# A nanobody against an aromatic patch of lipoate–protein ligase

A phenylalanine on a strand lay at the centre of this site on lipoate–protein ligase from Nitrososphaerota. With neighbouring phenylalanines and a histidine, it formed an aromatic patch bordered by charged residues. The binder was a 119-residue nanobody. All structures and binding changes described here were predicted by computation, not observed in experiments.

Target sequence: MDPDRDGTVVTAHTAKLEKMVRIRLDYSRQSRTIRSIRITGDFFMHPEDAIEGLETGLRGAELERDALRQRISSALAGTRCFGFDAESLAGAILDAGGGAP

Starting nanobody: QLQLVESGGGLVQAGGSLRLSCTASGRAVYMGWFRQGPGKEREFVALIKVGGGETYYADSVKGRFTISRDNAKNTLYLQMNSLKSEDTAVYYCAATVLRPGGIRNYIYWGKGTRVTVSS

In silico complex, binder last:
Amino acid sequence: MDPDRDGTVVTAHTAKLEKMVRIRLDYSRQSRTIRSIRITGDFFMHPEDAIEGLETGLRGAELERDALRQRISSALAGTRCFGFDAESLAGAILDAGGGAP
Amino acid sequence: QLQLVESGGGLVQAGGSLRLSCTASGRAVYMGWFRQGPGKEREFVALIKVGGGETYYADSVKGRFTISRDNAKNTLYLQMNSLKSEDTAVYYCAATVLRPGGIRNYIYWGKGTRVTVSS
Repeated sequence: MDPDRDGTVVTAHTAKLEKMVRIRLDYSRQSRTIRSIRITGDFFMHPEDAIEGLETGLRGAELERDALRQRISSALAGTRCFGFDAESLAGAILDAGGGAP
Repeated sequence: QLQLVESGGGLVQAGGSLRLSCTASGRAVYMGWFRQGPGKEREFVALIKVGGGETYYADSVKGRFTISRDNAKNTLYLQMNSLKSEDTAVYYCAATVLRPGGIRNYIYWGKGTRVTVSS
């Protein structure tokens, strides 16, 4: 996607949470919603494929702390995740999206 | 390819103790224990972060089980005290490793060691 053509912004952000987490974020500048996100880094997550469910579950989310936290918490339900949590990841995603006031 | 070999399982009376070991063939970032009881899904027991030493436990084992690691031997331990019949399971060693070009969550598993707790 070309962000200049469609109003989509693509960013890459490395956050030091409990561990290094790298975020590639494509979001709409106009609606401030996530179009796609990829999360990589040094973390433990079981089941192994829960990360794809988290990434998919964040599509369409507003770049707003409570909205992100709720979506991440829902996606992490029933998983074991170490290296980040819903609060810390929400903050990292907001930072990748240009921060919150 | 990381290899994980568990040992130390066996039959023990309720209230007793047992120590499990897991030797890893290579470097890991996290190591831990999961278990699978009869007719149940595999469940988390304990995890330790290699290097930093942070430990994590399932609520059902907190205060009774202790996870530890001998860095020199690349060996993970699970000390199990005050054992209950509900602890009967096959116990699996688990580990994650660093991968070149970024880490996607990939878990290596041992073949398991059986623990039976009798009344």

Numbering runs sequentially along each chain, without an antibody scheme. Each design was made from the best one so far, called the baseline, and compared with it. All replacements were in the binder.

## Around the aromatic patch

Ile107→Pro replaced a residue that rested against target Phe44, His46 and Glu48 and hydrogen-bonded to Glu48 through its backbone. When it was modelled, the complex was destabilized. No reliable pose emerged, but proline lacks an amide hydrogen and probably could not keep that bond.

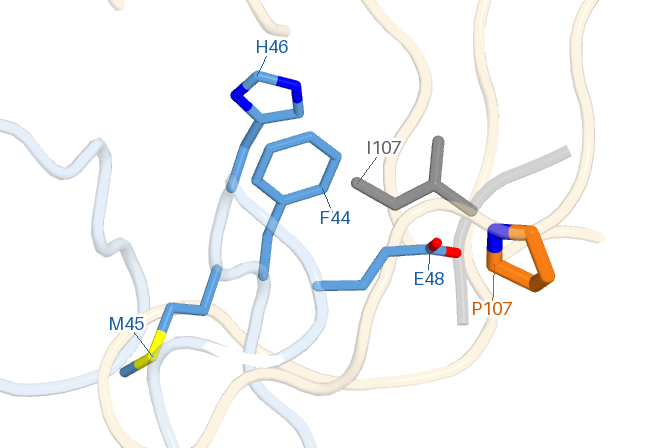
Ile107→Pro laid onto the earlier pose, with the old side chain gray, the new one orange, and target Phe44, Met45, His46 and Glu48 blue. The close-ups each come from a single predicted structure, whose polar contacts are dashed; a bond that most other predictions lack is treated as absent in the text.

Val29→Ile and Ile107→Thr came together, altering a residue that grazed target Asp42 and the same isoleucine on the patch. The nanobody was predicted to bind less readily. Its placement was uncertain; a polar threonine may have suited the rings poorly, though the replacements were not separated here.

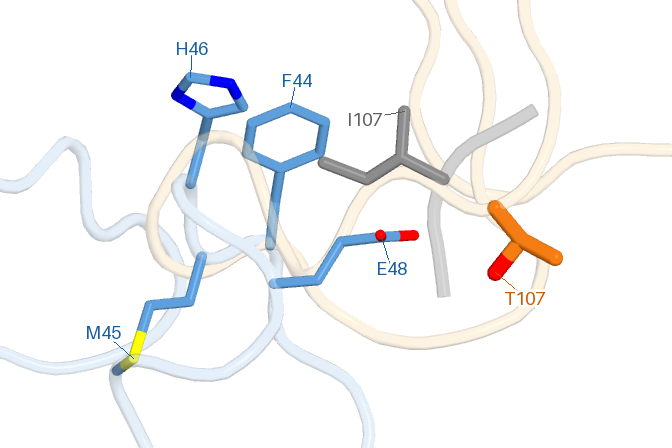
Ile107→Thr laid onto the earlier pose, near target Phe44, His46 and Glu48.

Tyr30→Thr exchanged a ring that lay against target Phe43, Phe44 and Phe82 for a short side chain. There was reason to expect weaker binding. The pose was unresolved, and threonine was probably too small to span those phenylalanines.

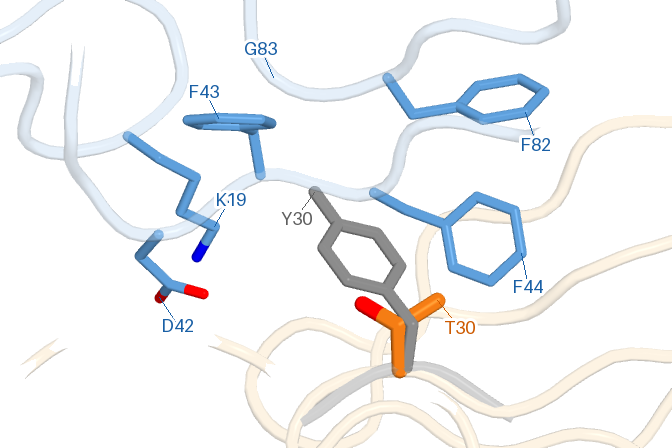
Tyr30→Thr on the earlier pose, facing target Phe43, Phe44 and Phe82.

Tyr30→Arg changed the same ring, alongside Tyr106→His at a residue that only brushed target Glu48. Predicted engagement fell below the baseline, with no dependable pose. A charge among the phenylalanines may have been costly, although the histidine could have contributed.

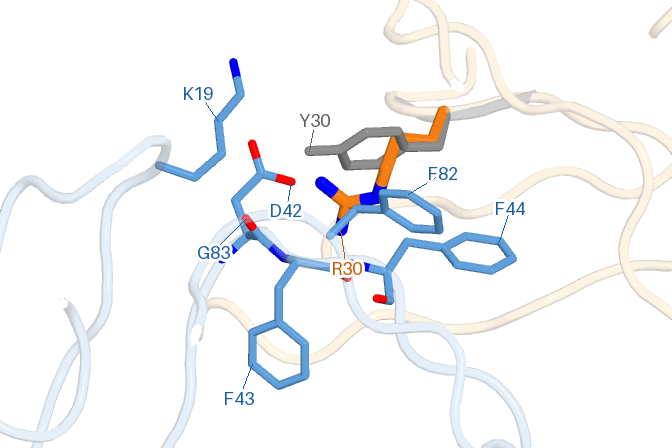
Tyr30→Arg on the earlier pose, near target Lys19, Asp42, Phe43, Phe44 and Phe82.

Leu47→Ile was paired with Asn105→Asp. The leucine had touched target Phe44 and Phe82, while the asparagine lay against target Met45 and hydrogen-bonded to its backbone. The modelled variant was seemingly a weaker binder and could not be placed with confidence. Altered branching beside the rings, or the loss of asparagine's hydrogen-bond donor, might explain this.

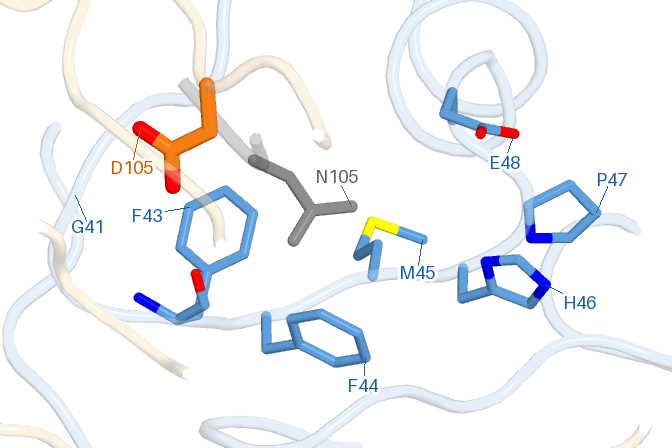
Asn105→Asp beside target Gly41, Phe43 and Met45.

Ile107→Ser put a small hydroxyl side chain where isoleucine had covered target Phe44, His46 and Glu48. In the model, the complex became less stable. No trustworthy pose resulted, but serine could still offer a backbone amide, so lost nonpolar surface was the likelier cause.

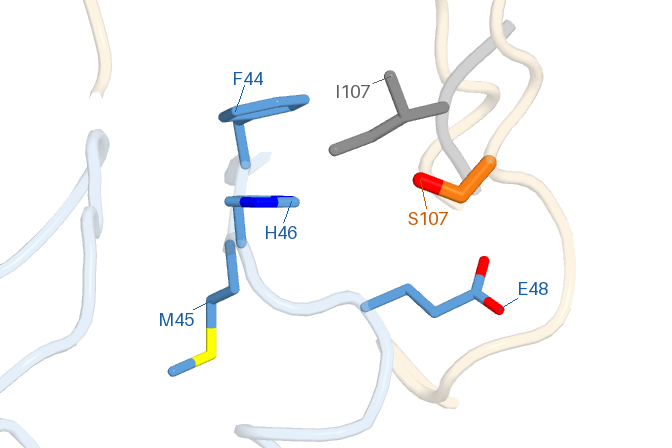
Ile107→Ser beside target Phe44, His46 and Glu48.

## The strand backbone and its neighbouring rings

Thr96→Gln lengthened a residue that leaned on target Phe44. The nanobody was now predicted to bind more readily, and this design replaced the starting sequence as baseline. Gln96 kept that contact and hydrogen-bonded to the backbone of target Phe43 and Met45, which threonine was presumably too short to reach. Binder Tyr30 also gained a bond to the backbone of target Asp42 while leaving target Phe82.

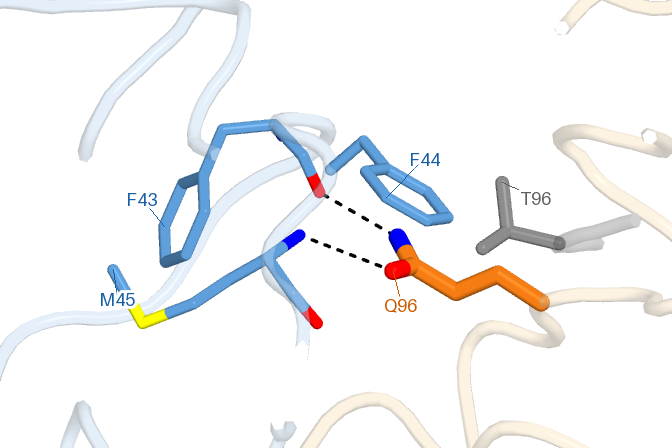
Thr96→Gln beside target Phe43, Phe44 and Met45.

Leu47→Asn placed an amide where leucine had met target Phe44 and Phe82. Binding was expected to be far weaker, and no clear pose was found. Since the side chains are similar in size, polarity against the rings was the likely problem.

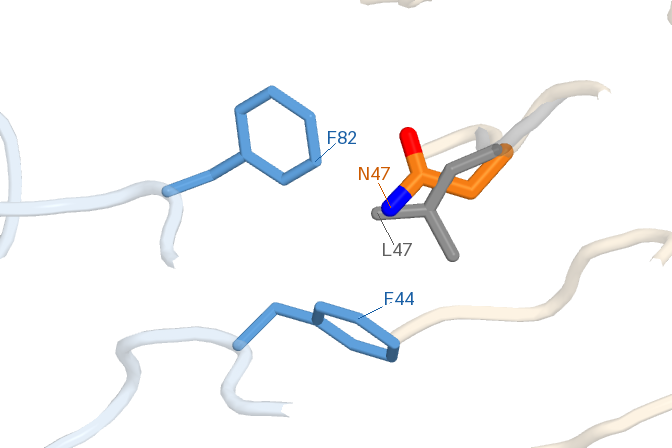
Leu47→Asn laid onto the earlier pose, against target Phe44 and Phe82.

Tyr30→Trp enlarged the ring that now touched target Phe43 and Phe44 and bonded to the Asp42 backbone. Computed engagement improved, and Trp30 joined Gln96 in the baseline. Tryptophan contacted target Lys19, Phe43, Phe44 and Phe82 and hydrogen-bonded to Asp42, while a close approach of like charges between binder Lys49 and target Lys19 disappeared. The indole probably helped by covering more surface while still supplying a donor.

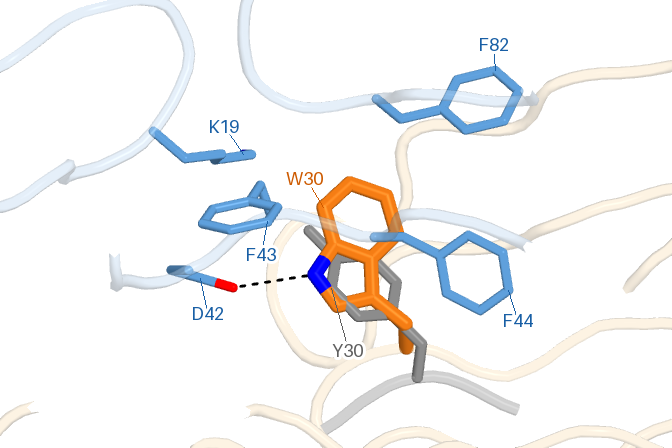
Tyr30→Trp among target Lys19, Asp42, Phe43, Phe44 and Phe82.

## The long binder loop and the framework

Asn105→Tyr and Ile107→Asn were made together. In this baseline, Asn105 bonded to the backbone of target Gly41 and Phe43, and Ile107 retained its contacts with target Phe44, His46 and Glu48. When the pair was modelled, the complex was greatly destabilized.

Tyr105 only skimmed target Gly41 and Glu48. Asn107 bonded to target Glu48 and the Met45 backbone but left the rings, and binder Trp30, Leu98 and Gly102 lost contacts too. The new hydrogen bonds apparently could not repay these losses.

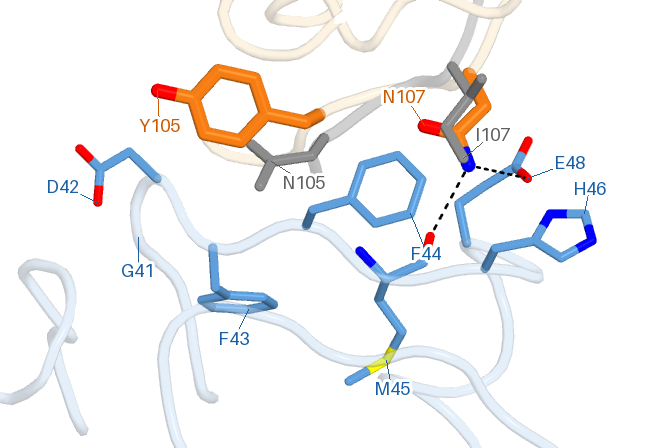
Asn105→Tyr and Ile107→Asn along target Gly41 to His46 and Glu48.

Leu98→Arg changed a residue resting on target Asp42, while Asn105→Thr removed the amide bonded to target Gly41 and Phe43. This design was predicted to bind less readily. Arg98 formed a salt bridge with Asp42 but approached target Arg22, and Thr105 scarcely reached target Glu48. Binder Lys49 lost its own bridge to Asp42, and binder Arg104 its bridge to target Glu52. The new charge pair seemed to displace an existing one, leaving the lost backbone bonds uncompensated.

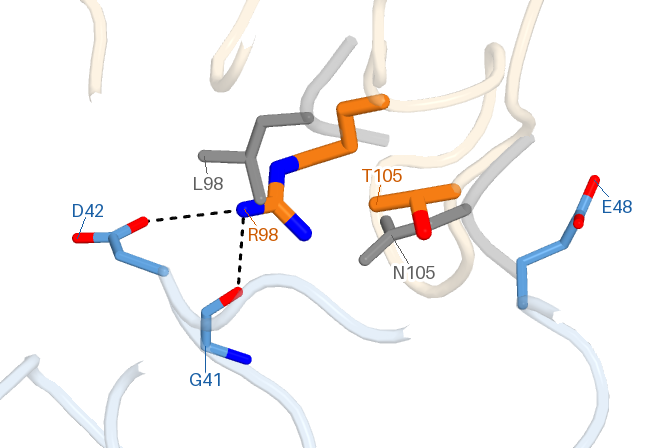
Leu98→Arg and Asn105→Thr near target Gly41, Asp42 and Glu48, with the old binder laid onto the new pose.

Leu47→Phe and Ile107→Val enlarged the side chain on target Phe44 and Phe82 and shortened the one on target Phe44, His46 and Glu48. There was reason to expect much weaker binding. Without a credible pose, neither replacement could be singled out, but nonpolar character alone appeared insufficient without the fitting shape.

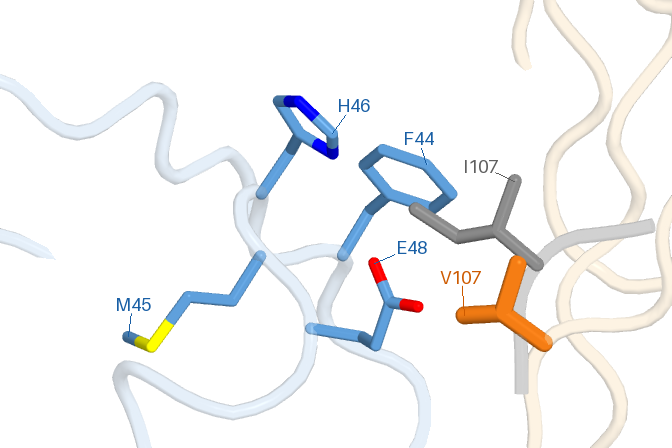
Ile107→Val near target Phe44, His46 and Glu48.

Ile107→Thr was then made alone, at the residue spanning target Phe44, His46 and Glu48. Modelled engagement was reduced relative to the baseline. Thr107 hydrogen-bonded to Glu48 but no longer lay against the rings. Binder Trp30 also left target Phe82, and binder Gln96 lost its bond to target Phe43, suggesting that isoleucine helped seat the wider interface.

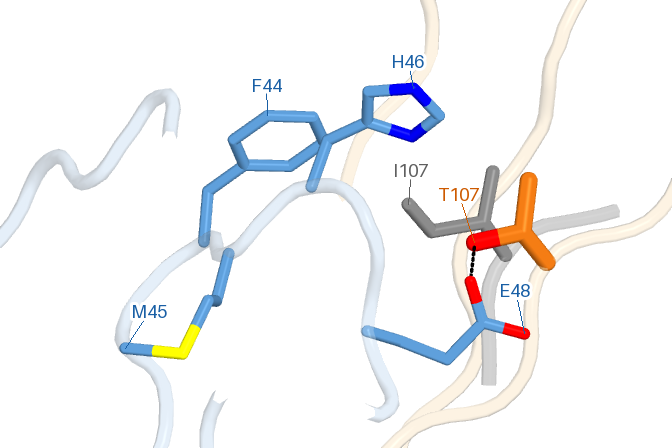
Ile107→Thr beside target Phe44, Met45, His46 and Glu48.

## The charged rim and the patch within it

Lys49→Gly removed a side chain that touched target Lys19 and formed a salt bridge with Asp42, while Tyr106→Arg changed one that brushed target Glu48. The modelled variant seemed about as good a binder as the baseline, which was kept. Gly49 made no lasting contact, and Arg106 still only grazed Glu48. The lysine's bridge may have been worth little so near another positive charge, unless the replacements offset each other.

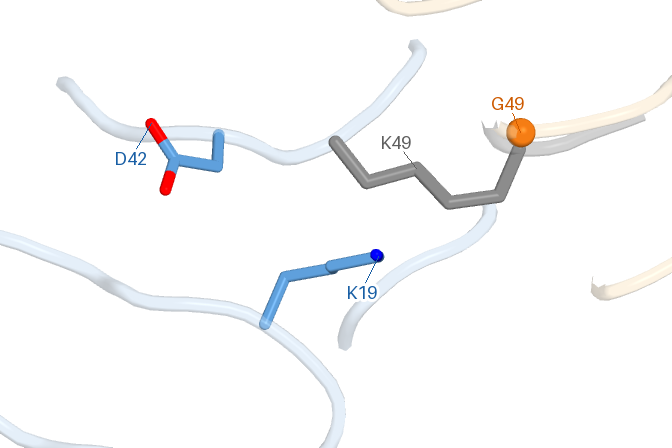
Lys49→Gly near target Lys19 and Asp42.

Gly102→Thr came with Ile103→Asp. The glycine backbone had bonded to target Arg38, and the isoleucine had only glanced off target Arg38 and Thr40. When these were modelled, the complex was stabilized, and both entered the baseline.

Asp103 formed a salt bridge with Arg38 and rested on Thr40, whereas Thr102 had no persistent contact. Binder Arg104 gained a bond to the backbone of target Ile39 but left Ile51, and binder Leu98 left target Asp42. Charge pairing was a plausible source of the gain, though neither replacement was tested alone.

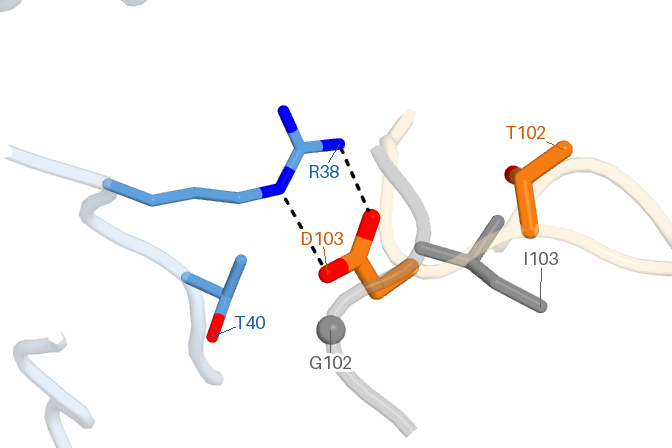
Gly102→Thr and Ile103→Asp beside target Arg38 and Thr40.

Trp30→Met substituted a flexible chain for the indole, which in this baseline touched target Lys19, Phe43 and Phe44. The nanobody was predicted to bind far less readily, and its position was uncertain. As the threonine and arginine designs had suggested, this spot seemed to need a broad aromatic face.

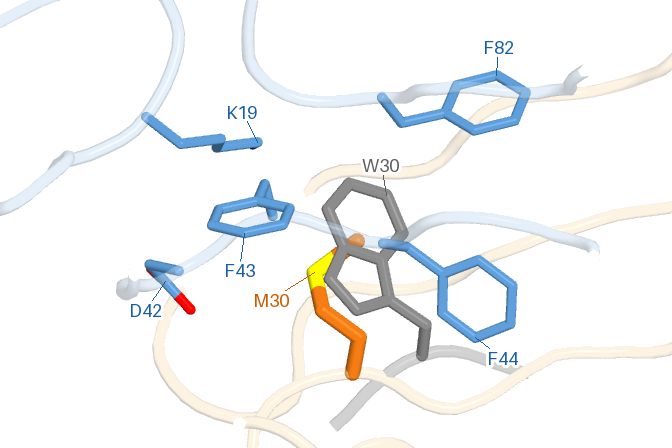
Trp30→Met near target Lys19, Phe43, Phe44 and Phe82.

Leu47→Pro altered the framework contact with target Phe44 and Phe82. Much weaker binding was expected, and no convincing pose emerged. Proline probably gave up leucine's reach and may also have distorted the nanobody's own strand.

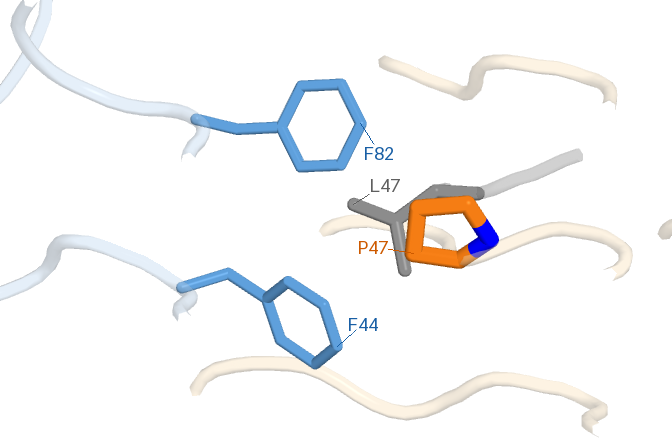
Leu47→Pro opposite target Phe44 and Phe82.

Glu54→Asp and Arg104→Gln changed two charged residues. Glu54 had formed a salt bridge with target Lys19. Arg104, although near the like charge of target Arg38, had paired with target Glu52 and Glu55 and bonded to the Ile39 backbone. Predicted engagement dropped sharply.

Asp54 kept its bridge but lay close to the negative target Glu18, and Gln104 hardly met Arg38 or Glu52. Binder Asp103 lost its bridge to Arg38, and binder Ile107 its backbone bond to target Glu48. Removing arginine may have loosened the loop, with repulsion at Asp54 possibly adding to the cost.

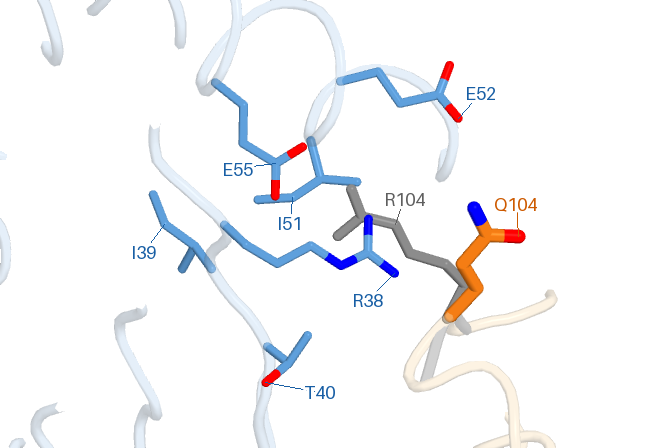
Arg104→Gln among target Arg38, Ile39, Glu52 and Glu55.

Lys49→Asn replaced a lysine that by now only lay against target Lys19. The modelled variant was seemingly a stronger binder and became the baseline. Asn49 kept that contact and added a hydrogen bond to Lys19. A neutral acceptor probably suited the target lysine better than another positive charge, while offering an interaction that glycine had not.

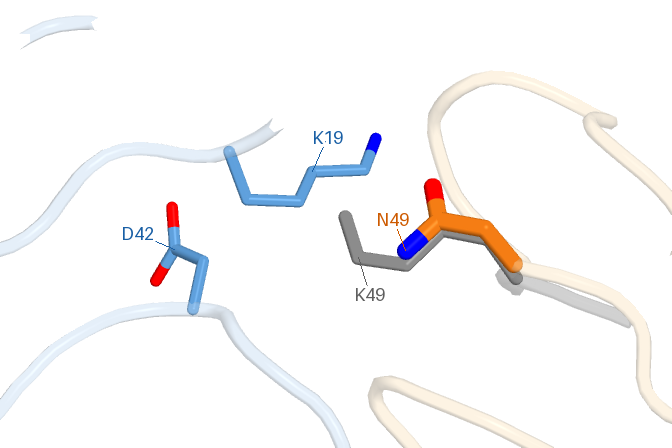
Lys49→Asn beside target Lys19 and Asp42.

## The whole interface

The best design carried Tyr30→Trp, Lys49→Asn, Thr96→Gln, Gly102→Thr and Ile103→Asp. It was predicted to bind far better than the starting nanobody, with a confidently modelled interface.

Final nanobody: QLQLVESGGGLVQAGGSLRLSCTASGRAVWMGWFRQGPGKEREFVALINVGGGETYYADSVKGRFTISRDNAKNTLYLQMNSLKSEDTAVYYCAAQVLRPGTDRNYIYWGKGTRVTVSS

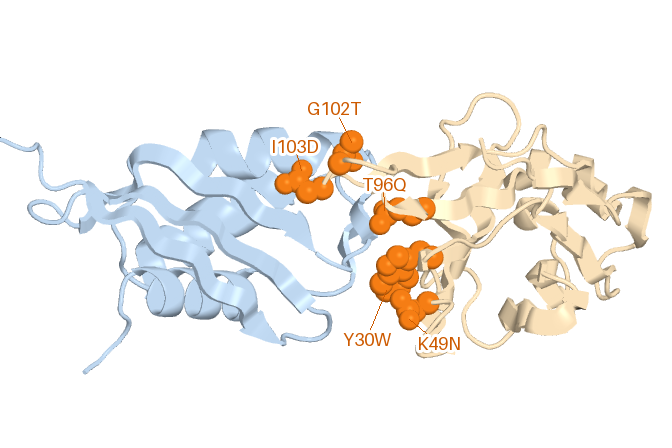
The final complex, with the target pale blue, the binder pale orange and the side chains that differ from the start shown as orange spheres.

The predictions favored close nonpolar cover over target Phe43, Phe44, His46 and Phe82. That meant a large aromatic at binder position 30, with tryptophan the best tried, along with leucine at 47 and isoleucine at 107. The binder's Phe34, Phe44, Tyr56 and Trp109 completed this surface but were never varied.

Beside the rings, the predictions favored amides able to reach the target backbone. Binder Gln96 met target Phe43 and Met45, and binder Asn105 met target Gly41 and Phe43, although Asn105 was only ever replaced alongside another residue.

At the rim, they favored neutral binder Asn49 beside target Lys19. Paired replacements also supported complementary charges: binder Glu54 at target Lys19, binder Asp103 at target Arg38, and binder Arg104 at the acidic helix carrying target Glu55. The changes to avoid, as modelled, were proline or polar side chains at 47 and 107, loss of the ring at 30, and new polar contacts gained at the expense of existing packing or backbone bonds.